# Fitting a nanobody to a helical patch on a phosphotransferase IIA protein

The chemical problem at this site was how to cover a hydrophobic stretch of helical surface while also accommodating the glutamates and lysines around it. The target was the putative lactose-specific phosphotransferase enzyme IIA component from Amygdalobacter, and the binder was a 113-residue nanobody.

Target sequence: MDDLELIFCQIIAQAGTAKSNYIEAMRCAREADFAKAESLINEANPAFMKAHEAHRELLVKEADGEKIPFSLLLMHAEDQLNSAEIFKTISEETLATMCTLLAKK

Starting nanobody: DVQLVESGGGLVQPGGSLRLSCAASESSVERLLLAWYRQGPGEQRELVAVILPSGTLVYADSVKGRFTISRDNAKNMVYLLMSNLRPEDTAVYYCNRLNATPWGQGTQVTVSS

A model of the two together, with the target as the first chain:
């Protein structure tokens, strides 16, 4: 596996971990287990940041003049990172909505 | 386990301001779903404000526009800045993780002329 493919796989793995934890945090919050939801967010955020850092390496390489070949694995890595970002936002909005409802009598 | 200690309560005139503090230990405040609650005389405890790890803020309708929750990660503190205080804001104020037990002693806020 070459260095670029390792980066792609790292993005996919870290984004997948982040996405799974964001989804599970929302499920725990639905069950009123906010301590578990909190813990899952704290696991998801570093994984999301690692996926973004790995993706930034690709951007830096391209900015430095390296040609990053297109491949299905690269496209999958981009799709998984975007998916993880969407679920990060959805989990934040879901928790905020639940807190808003909890703050109503 | 996470330890949260409230302080900063007192007697204040209507229209006045007061800042409550919540000191955390055993965990960083940016990792917690932290909330301010209050319980007035003869009332049930009610949620006042929440700060999410993302930094998103949520307020009860009764305090929106008058109260501000904030976080100082360097000091590991969460604050509730209360402005334009009214007699109905009189309560014991508690800082806790969202929907958690047990409760601390709280800090008394009294708004009276």
């Amino acid at each position: 596996m070459d260095d670029l493919e390792l980066i792609f796989c790292q993005i996919i793995a870290q984004a997948g971990t982040a996405k799974s934890n964001y989804i599970e945090a929302m499920r725990c919050a639905r069950e009123a287990d906010f301590a578990k939801a909190e813990s899952l967010i704290n696991e998801a955020n570093p994984a999301f940041m690692k996926a973004h850092e790995a993706h930034r390496e690709l951007l830096v390489k391209e900015a430095d003049g390296e040609k990053i070949p297109f491949s299905l694995l690269l496209m999958h890595a981009e799709d998984q990172l975007n998916s993880a970002e969407i679920f990060k936002t959805i989990s934040e909005e879901t928790l905020a909505t639940m807190c808003t409802l909890l703050a109503k009598k | 386990d996470v330890q949260l200690v409230e302080s900063g309560g007192g007697l204040v005139q209507p229209g006045g301001s007061l800042r409550l503090s919540c000191a955390a230990s055993e965990s960083s405040v940016e990792r917690l779903l932290l909330a301010w609650y209050r319980q007035g005389p003869g009332e049930q405890r009610e949620l006042v404000a929440v700060i999410l790890p993302s930094g998103t803020l949520v307020y009860a309708d009764s305090v929106k526009g008058r109260f501000t929750i904030s976080r100082d990660n360097a000091k590991n503190m969460v604050y509730l800045l209360m402005s334009n205080l009214r007699p109905e804001d009189t309560a014991v104020y508690y800082c806790n993780r969202l929907n958690a037990t047990p409760w601390g002693q709280g800090t008394q806020v009294t708004v009276s002329s």

All structures and binding outcomes here came from computational prediction, not from measurement. Numbering runs sequentially along each chain and follows no antibody scheme.

In the starting model, CDR1 lay against target F34, E38 and N42, while CDR2 covered the target helix from E92 to T100. CDR3 reached target F34, E38 and L102, and the framework met the target's C-terminal end. Each variant made a single substitution in the template, meaning the best nanobody up to that point.

## 1. L52F

With L52F, the nanobody was predicted to grip the target far worse. In CDR2, L52 had rested on target L95 and A96, whereas the phenylalanine variant had no reliable docking position. Both side chains are hydrophobic, so the ring's size or rigidity was the likely problem.

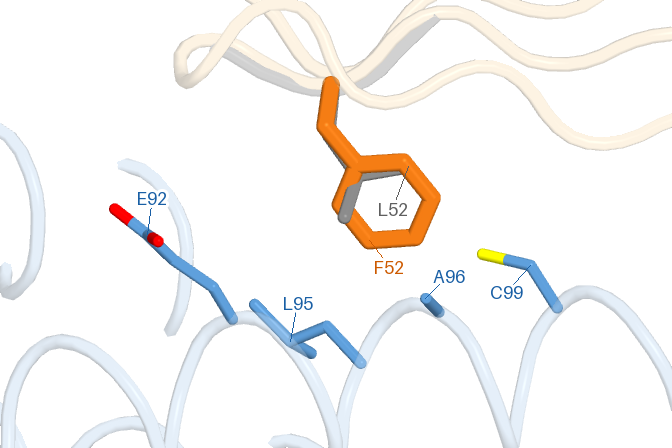
L52F overlaid on the template pose near target E92, L95, A96 and C99, with the old side chain gray, the new one orange and target residues blue. Only one of the repeated predictions is pictured each time, with dashes for its possible hydrogen bonds; a bond that most other predictions lack is treated as absent in the text.

## 2. S54R

S54R, also in CDR2, strongly disfavored binding in the prediction. Serine had sat against target E92. Arginine could in principle pair with that glutamate, but no dependable complex emerged, perhaps because the position had too little room for a long side chain.

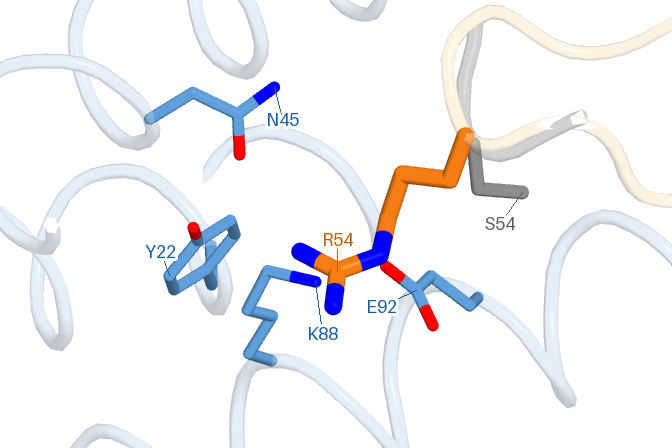
S54R overlaid on the template pose near target Y22, N45, K88 and E92.

## 3. N99A

The thing to know about N99A is that it greatly weakened the predicted interaction. The CDR3 asparagine had contacted target F34. With alanine, the nanobody docked differently and position 99 met target I12, suggesting that the asparagine had helped specify the original orientation.

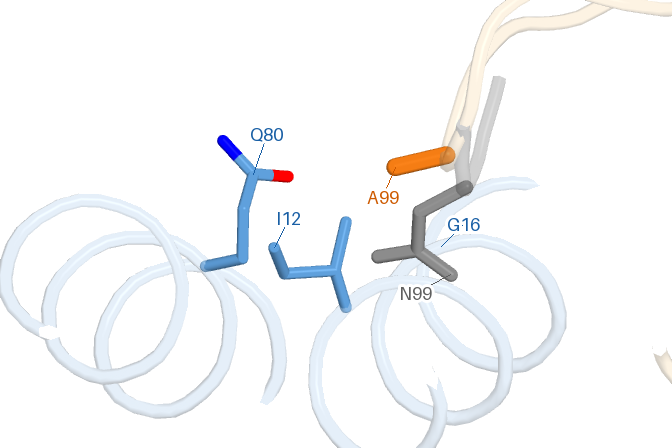
N99A with target I12, G16 and Q80, the template overlaid on the variant's pose.

## 4. L32D

Next to the template, the L32D variant was predicted to bind far worse. L32 in CDR1 had leaned on target E38, and the variant could not be placed with confidence. Putting a carboxylate beside that glutamate probably replaced useful packing with repulsion.

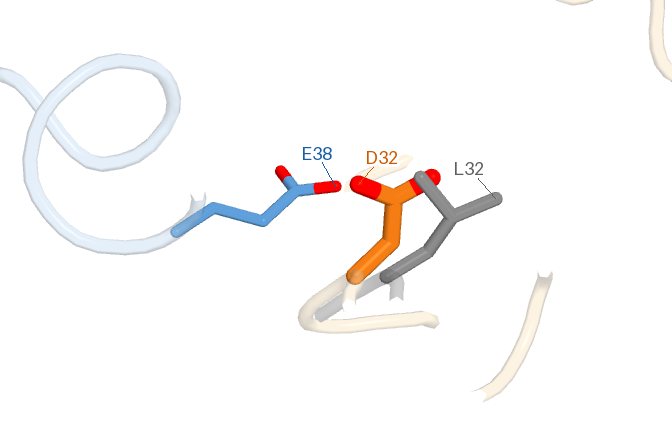
L32D overlaid on the template pose beside target E38.

## 5. V50P

With V50P, the modelled grip was much poorer. V50 in CDR2 had covered target C99, and proline left the binding mode unresolved. Proline restricts the backbone and lacks an amide hydrogen, so it may have distorted the strand leading into the loop.

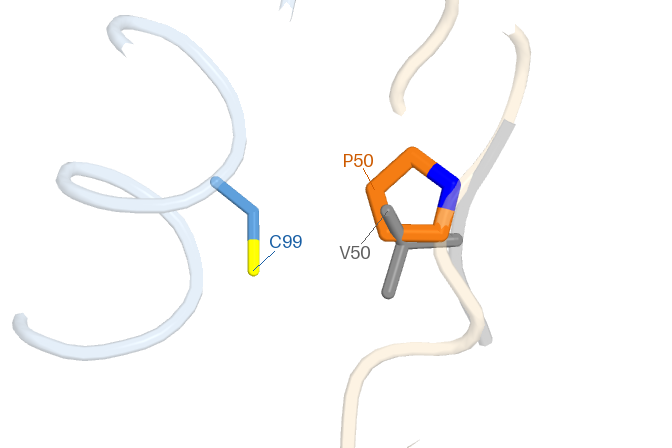
V50P overlaid on the template pose beside target C99.

## 6. Y59K

Y59K, at the end of CDR2, favored predicted binding and was carried into the template. Tyrosine had only grazed target A103, and lysine made no persistent contact with the target, so the contacts did not explain the gain.

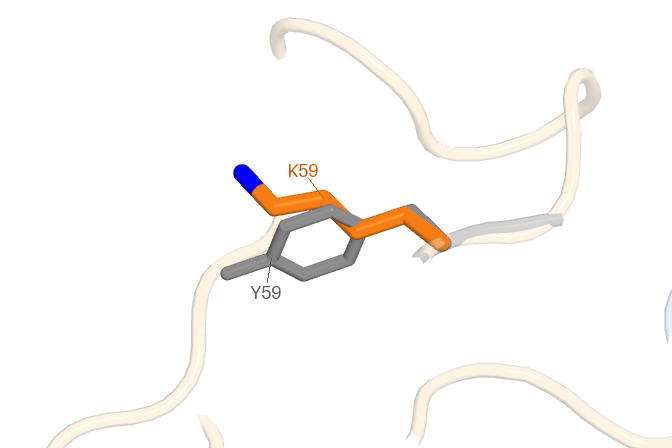
Y59K on the nanobody, with no target residue near enough to be drawn.

## 7. S54A

S54A left the predicted strength of the interaction about the same, and the template kept serine. Alanine still lay against target E92 and also made a backbone hydrogen bond to it. The serine hydroxyl therefore seemed dispensable as long as the residue stayed small.

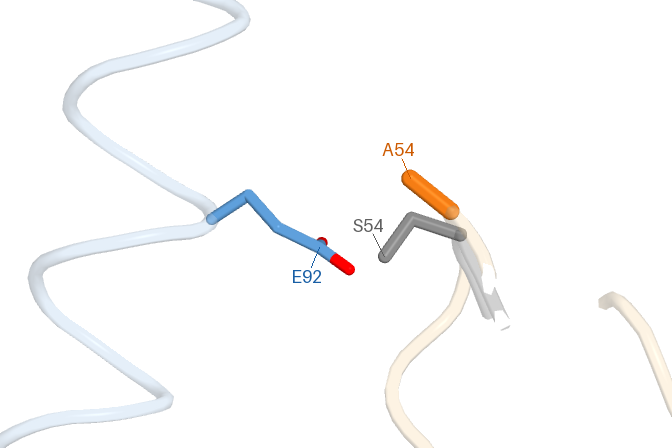
S54A beside target E92.

## 8. L52S

Compared with the template, the L52S variant bound far worse in the prediction. Leucine's fit against target L95 and A96 gave way to an uncertain placement of the nanobody. Serine was probably too small and polar for this patch, which, taken with L52F, pointed to a need for a medium-sized aliphatic group.

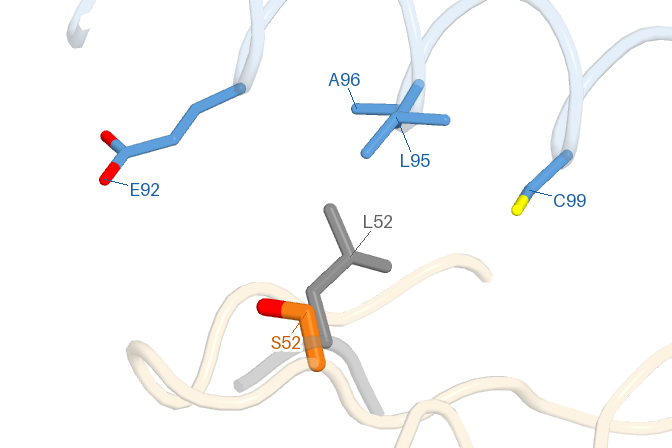
L52S overlaid on the template pose near target E92, L95, A96 and C99.

## 9. V50S

With V50S, the nanobody was expected to hold the target much less well. No convincing complex formed once the valine over target C99 was gone. Serine lacks proline's backbone restrictions, so this result suggested that valine's nonpolar side chain mattered in itself.

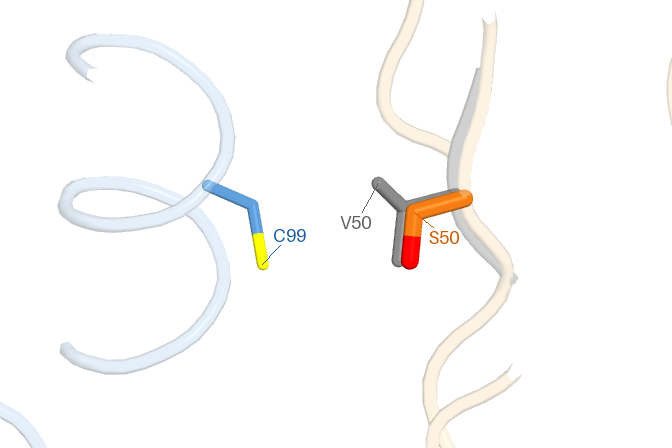
V50S beside target C99.

## 10. N99R

N99R in CDR3 favored binding in the model and joined Y59K in the template. Like asparagine, arginine lay against target F34, and it formed no salt bridge to the target. Its long chain and flat, cationic end may have suited the aromatic ring better, although the contact alone did not establish that.

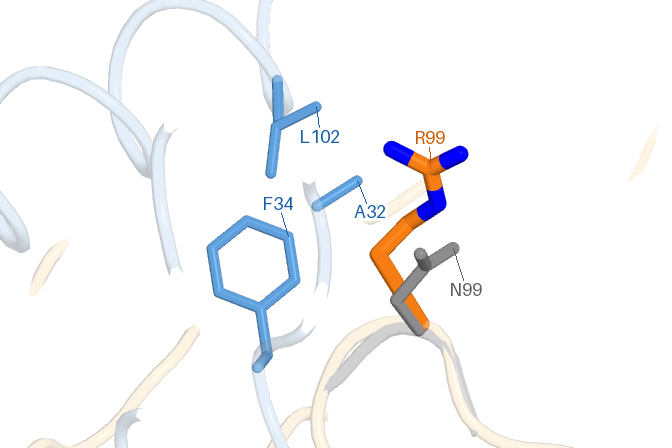
N99R with target A32, F34 and L102.

## 11. L98Y

L98Y sharply weakened the computed interaction. This CDR3 leucine had touched target F34 and L102, while the tyrosine variant found no trustworthy orientation. A larger ring tipped with a hydroxyl was plausibly hard to accommodate between those nonpolar residues.

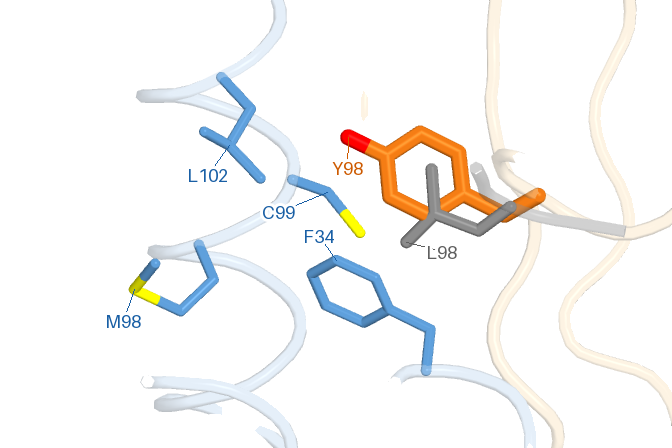
L98Y with target F34, M98, C99 and L102.

## 12. L98F

Next to the template, the L98F variant was predicted to bind much worse. Phenylalanine kept target F34 and L102 and added target C99, and nanobody R99 also reached target L102. However, nanobody L33 lost target E38, nanobody L47 lost target L102, and nanobody D61 lost its salt bridge to target K104. The ring apparently gained local contact at the expense of the wider fit, implicating bulk in both aromatic substitutions.

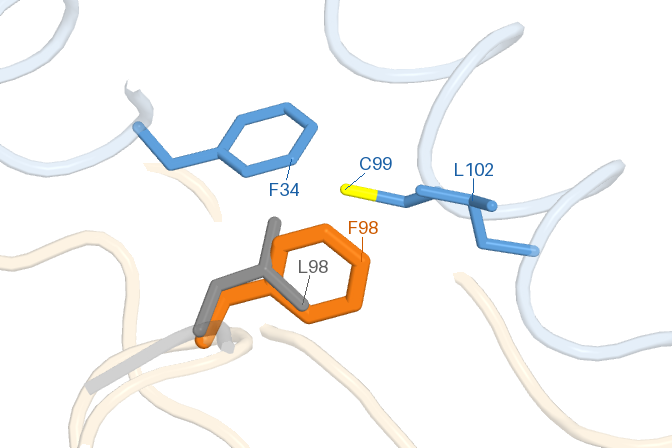
L98F with target F34, C99 and L102.

## 13. R99V

With R99V, the predicted grip fell steeply. Arginine had rested on target F34, but valine gave no well-defined complex. A short, branched side chain may have lacked the reach or polarity to serve in its place.

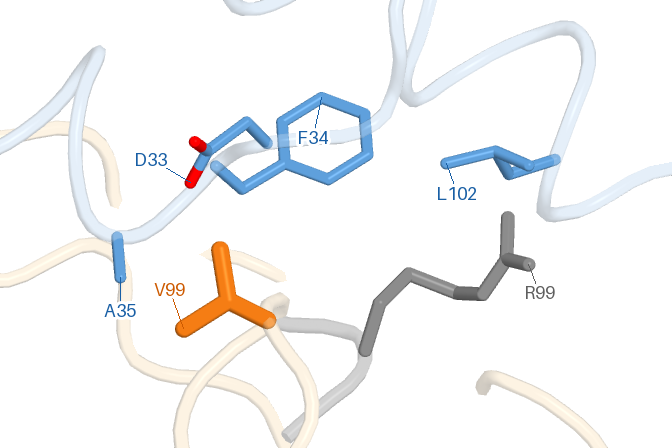
R99V overlaid on the template pose near target D33, F34 and A35.

## 14. R99L

R99L in CDR3 heavily disfavored modelled binding. Leucine might seem a natural replacement for arginine against target F34, yet the docking became unreliable. Since asparagine and arginine had both supported this contact, a flat polar end group seemed more useful here than hydrophobicity.

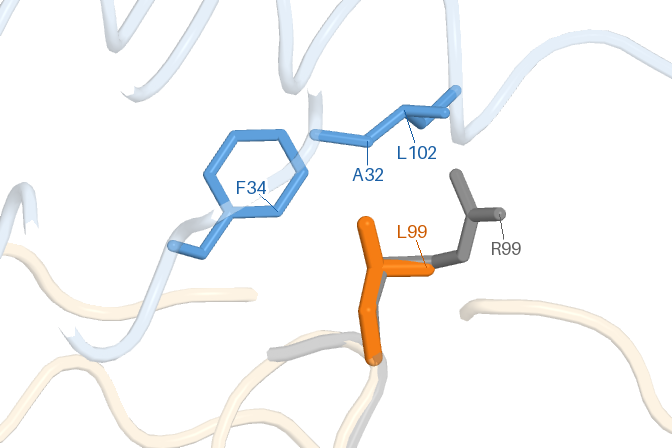
R99L overlaid on the template pose near target A32, F34 and L102.

## 15. P53I

The thing to know about P53I is that it strengthened the predicted interaction, so it entered the template alongside Y59K and N99R. The CDR2 proline had made no lasting target contact, whereas isoleucine reached target E38 and I41. That added packing probably outweighed the loss of contact between nanobody L98 and target L102, and freeing the backbone from proline may also have helped.

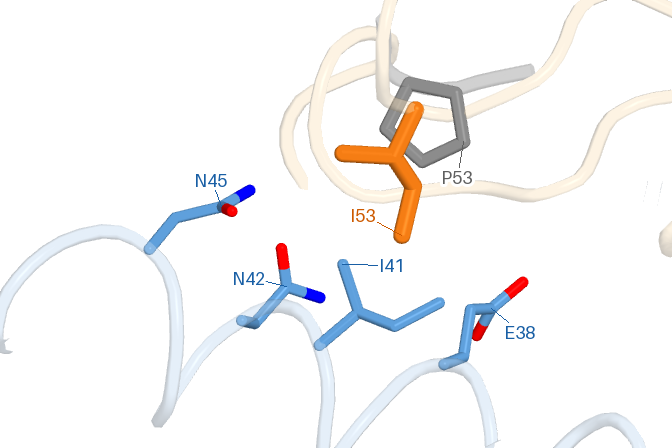
P53I with target E38, I41, N42 and N45.

## 16. S54E

Relative to the template, the S54E variant was computed to bind far worse. Glutamate replaced the serine next to target E92, and no credible placement remained. Like charges may have repelled, but because arginine also fared badly while alanine was tolerated, size offered the simpler common explanation.

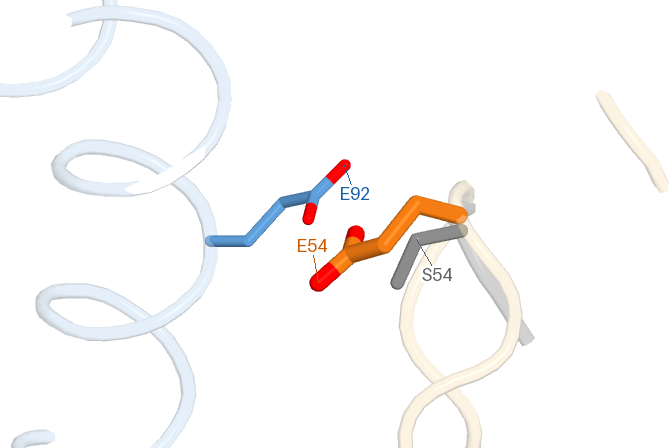
S54E overlaid on the template pose beside target E92.

## 17. R97N

With R97N, the nanobody's predicted hold was far weaker. R97 in CDR3 had formed a salt bridge with target E38, and the variant lacked a dependable binding mode. Short, neutral asparagine cannot reproduce that charge pair, which probably served as an anchor.

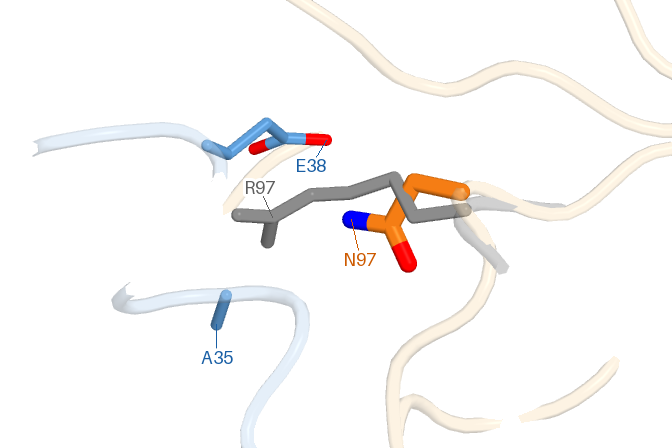
R97N overlaid on the template pose near target A35 and E38.

## 18. R99G

R99G in CDR3 strongly disfavored predicted binding. The nanobody adopted another orientation, in which position 99 left target F34 and merely brushed target I12, A13 and G16. This echoed N99A, again suggesting that the side chain helped determine where the nanobody settled.

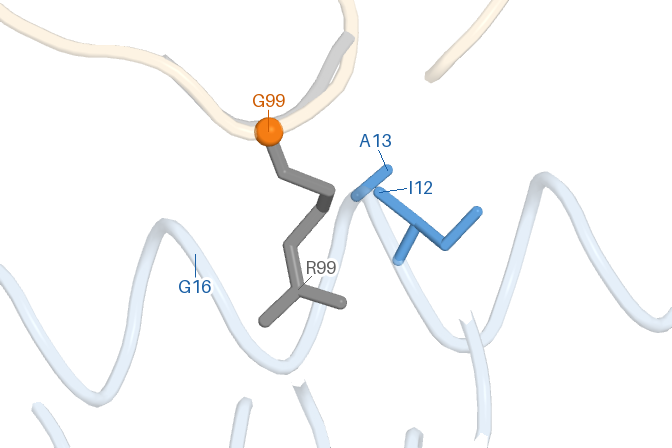
R99G with target I12, A13 and G16, the template overlaid on the variant's pose.

## 19. V50F

V50F greatly weakened the modelled interaction. Phenylalanine retained target C99 and added target A96, while nanobody L33 and L52 gained target L95 and E92, respectively. In exchange, nanobody L33 lost target F34, nanobody L47 lost target L102, and the salt bridge from nanobody E46 to target K105 disappeared. As with L98F, extra bulk seemed to push other parts of the interface out of alignment.

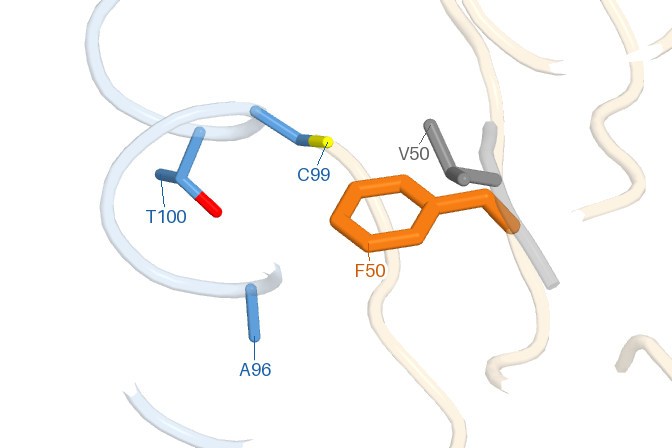
V50F with target A96, C99 and T100.

## The resulting design and what the target favored

The best design combined P53I, Y59K and N99R. It was predicted to bind far better than the starting nanobody, and its interface was modelled with confidence.

Final nanobody: DVQLVESGGGLVQPGGSLRLSCAASESSVERLLLAWYRQGPGEQRELVAVILISGTLVKADSVKGRFTISRDNAKNMVYLLMSNLRPEDTAVYYCNRLRATPWGQGTQVTVSS

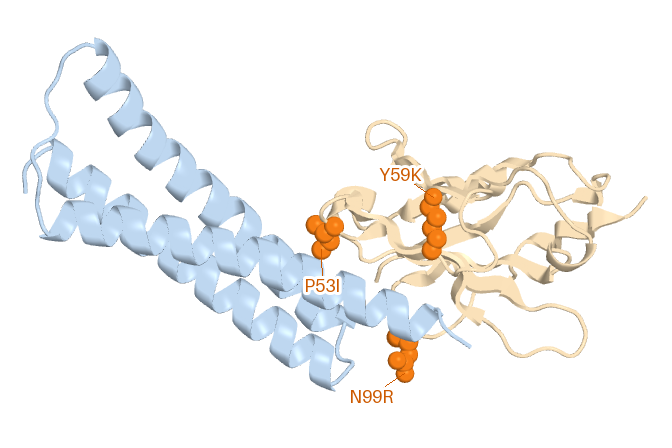
The whole final complex, with the target pale blue, the nanobody pale orange and the side chains changed by P53I, Y59K and N99R as orange spheres.

The predictions favored a closely fitted aliphatic center: nanobody V50 on target C99, L52 on target L95 and A96, I53 on target E38 and I41, and L98 on target F34. Nanobody L33, L47 and V58 extended this surface, although they were never varied.

Around that center, the models preferred arginine at nanobody position 97 to pair with target E38, a polar residue at 99 against target F34 (arginine was the best tried), and a small serine or alanine at 54 beside target E92. Lysine was preferred to tyrosine at 59 without a clear structural reason. Nanobody E46 and D61 paired with target K105 and K104, and nanobody R31 made a backbone hydrogen bond to target N42, but none of these positions was tested directly.

On the nanobody, the predictions argued against aromatic rings at 50, 52 and 98, serine at 50 or 52, and proline at 50. They also disfavored long charged residues at 54, aspartate at 32, asparagine at 97, and glycine or aliphatic residues at 99. Extra side-chain reach was favored at 53, which had been making no steady contact, while enlarging the already packed aliphatic residues cost predicted binding each time it was tried.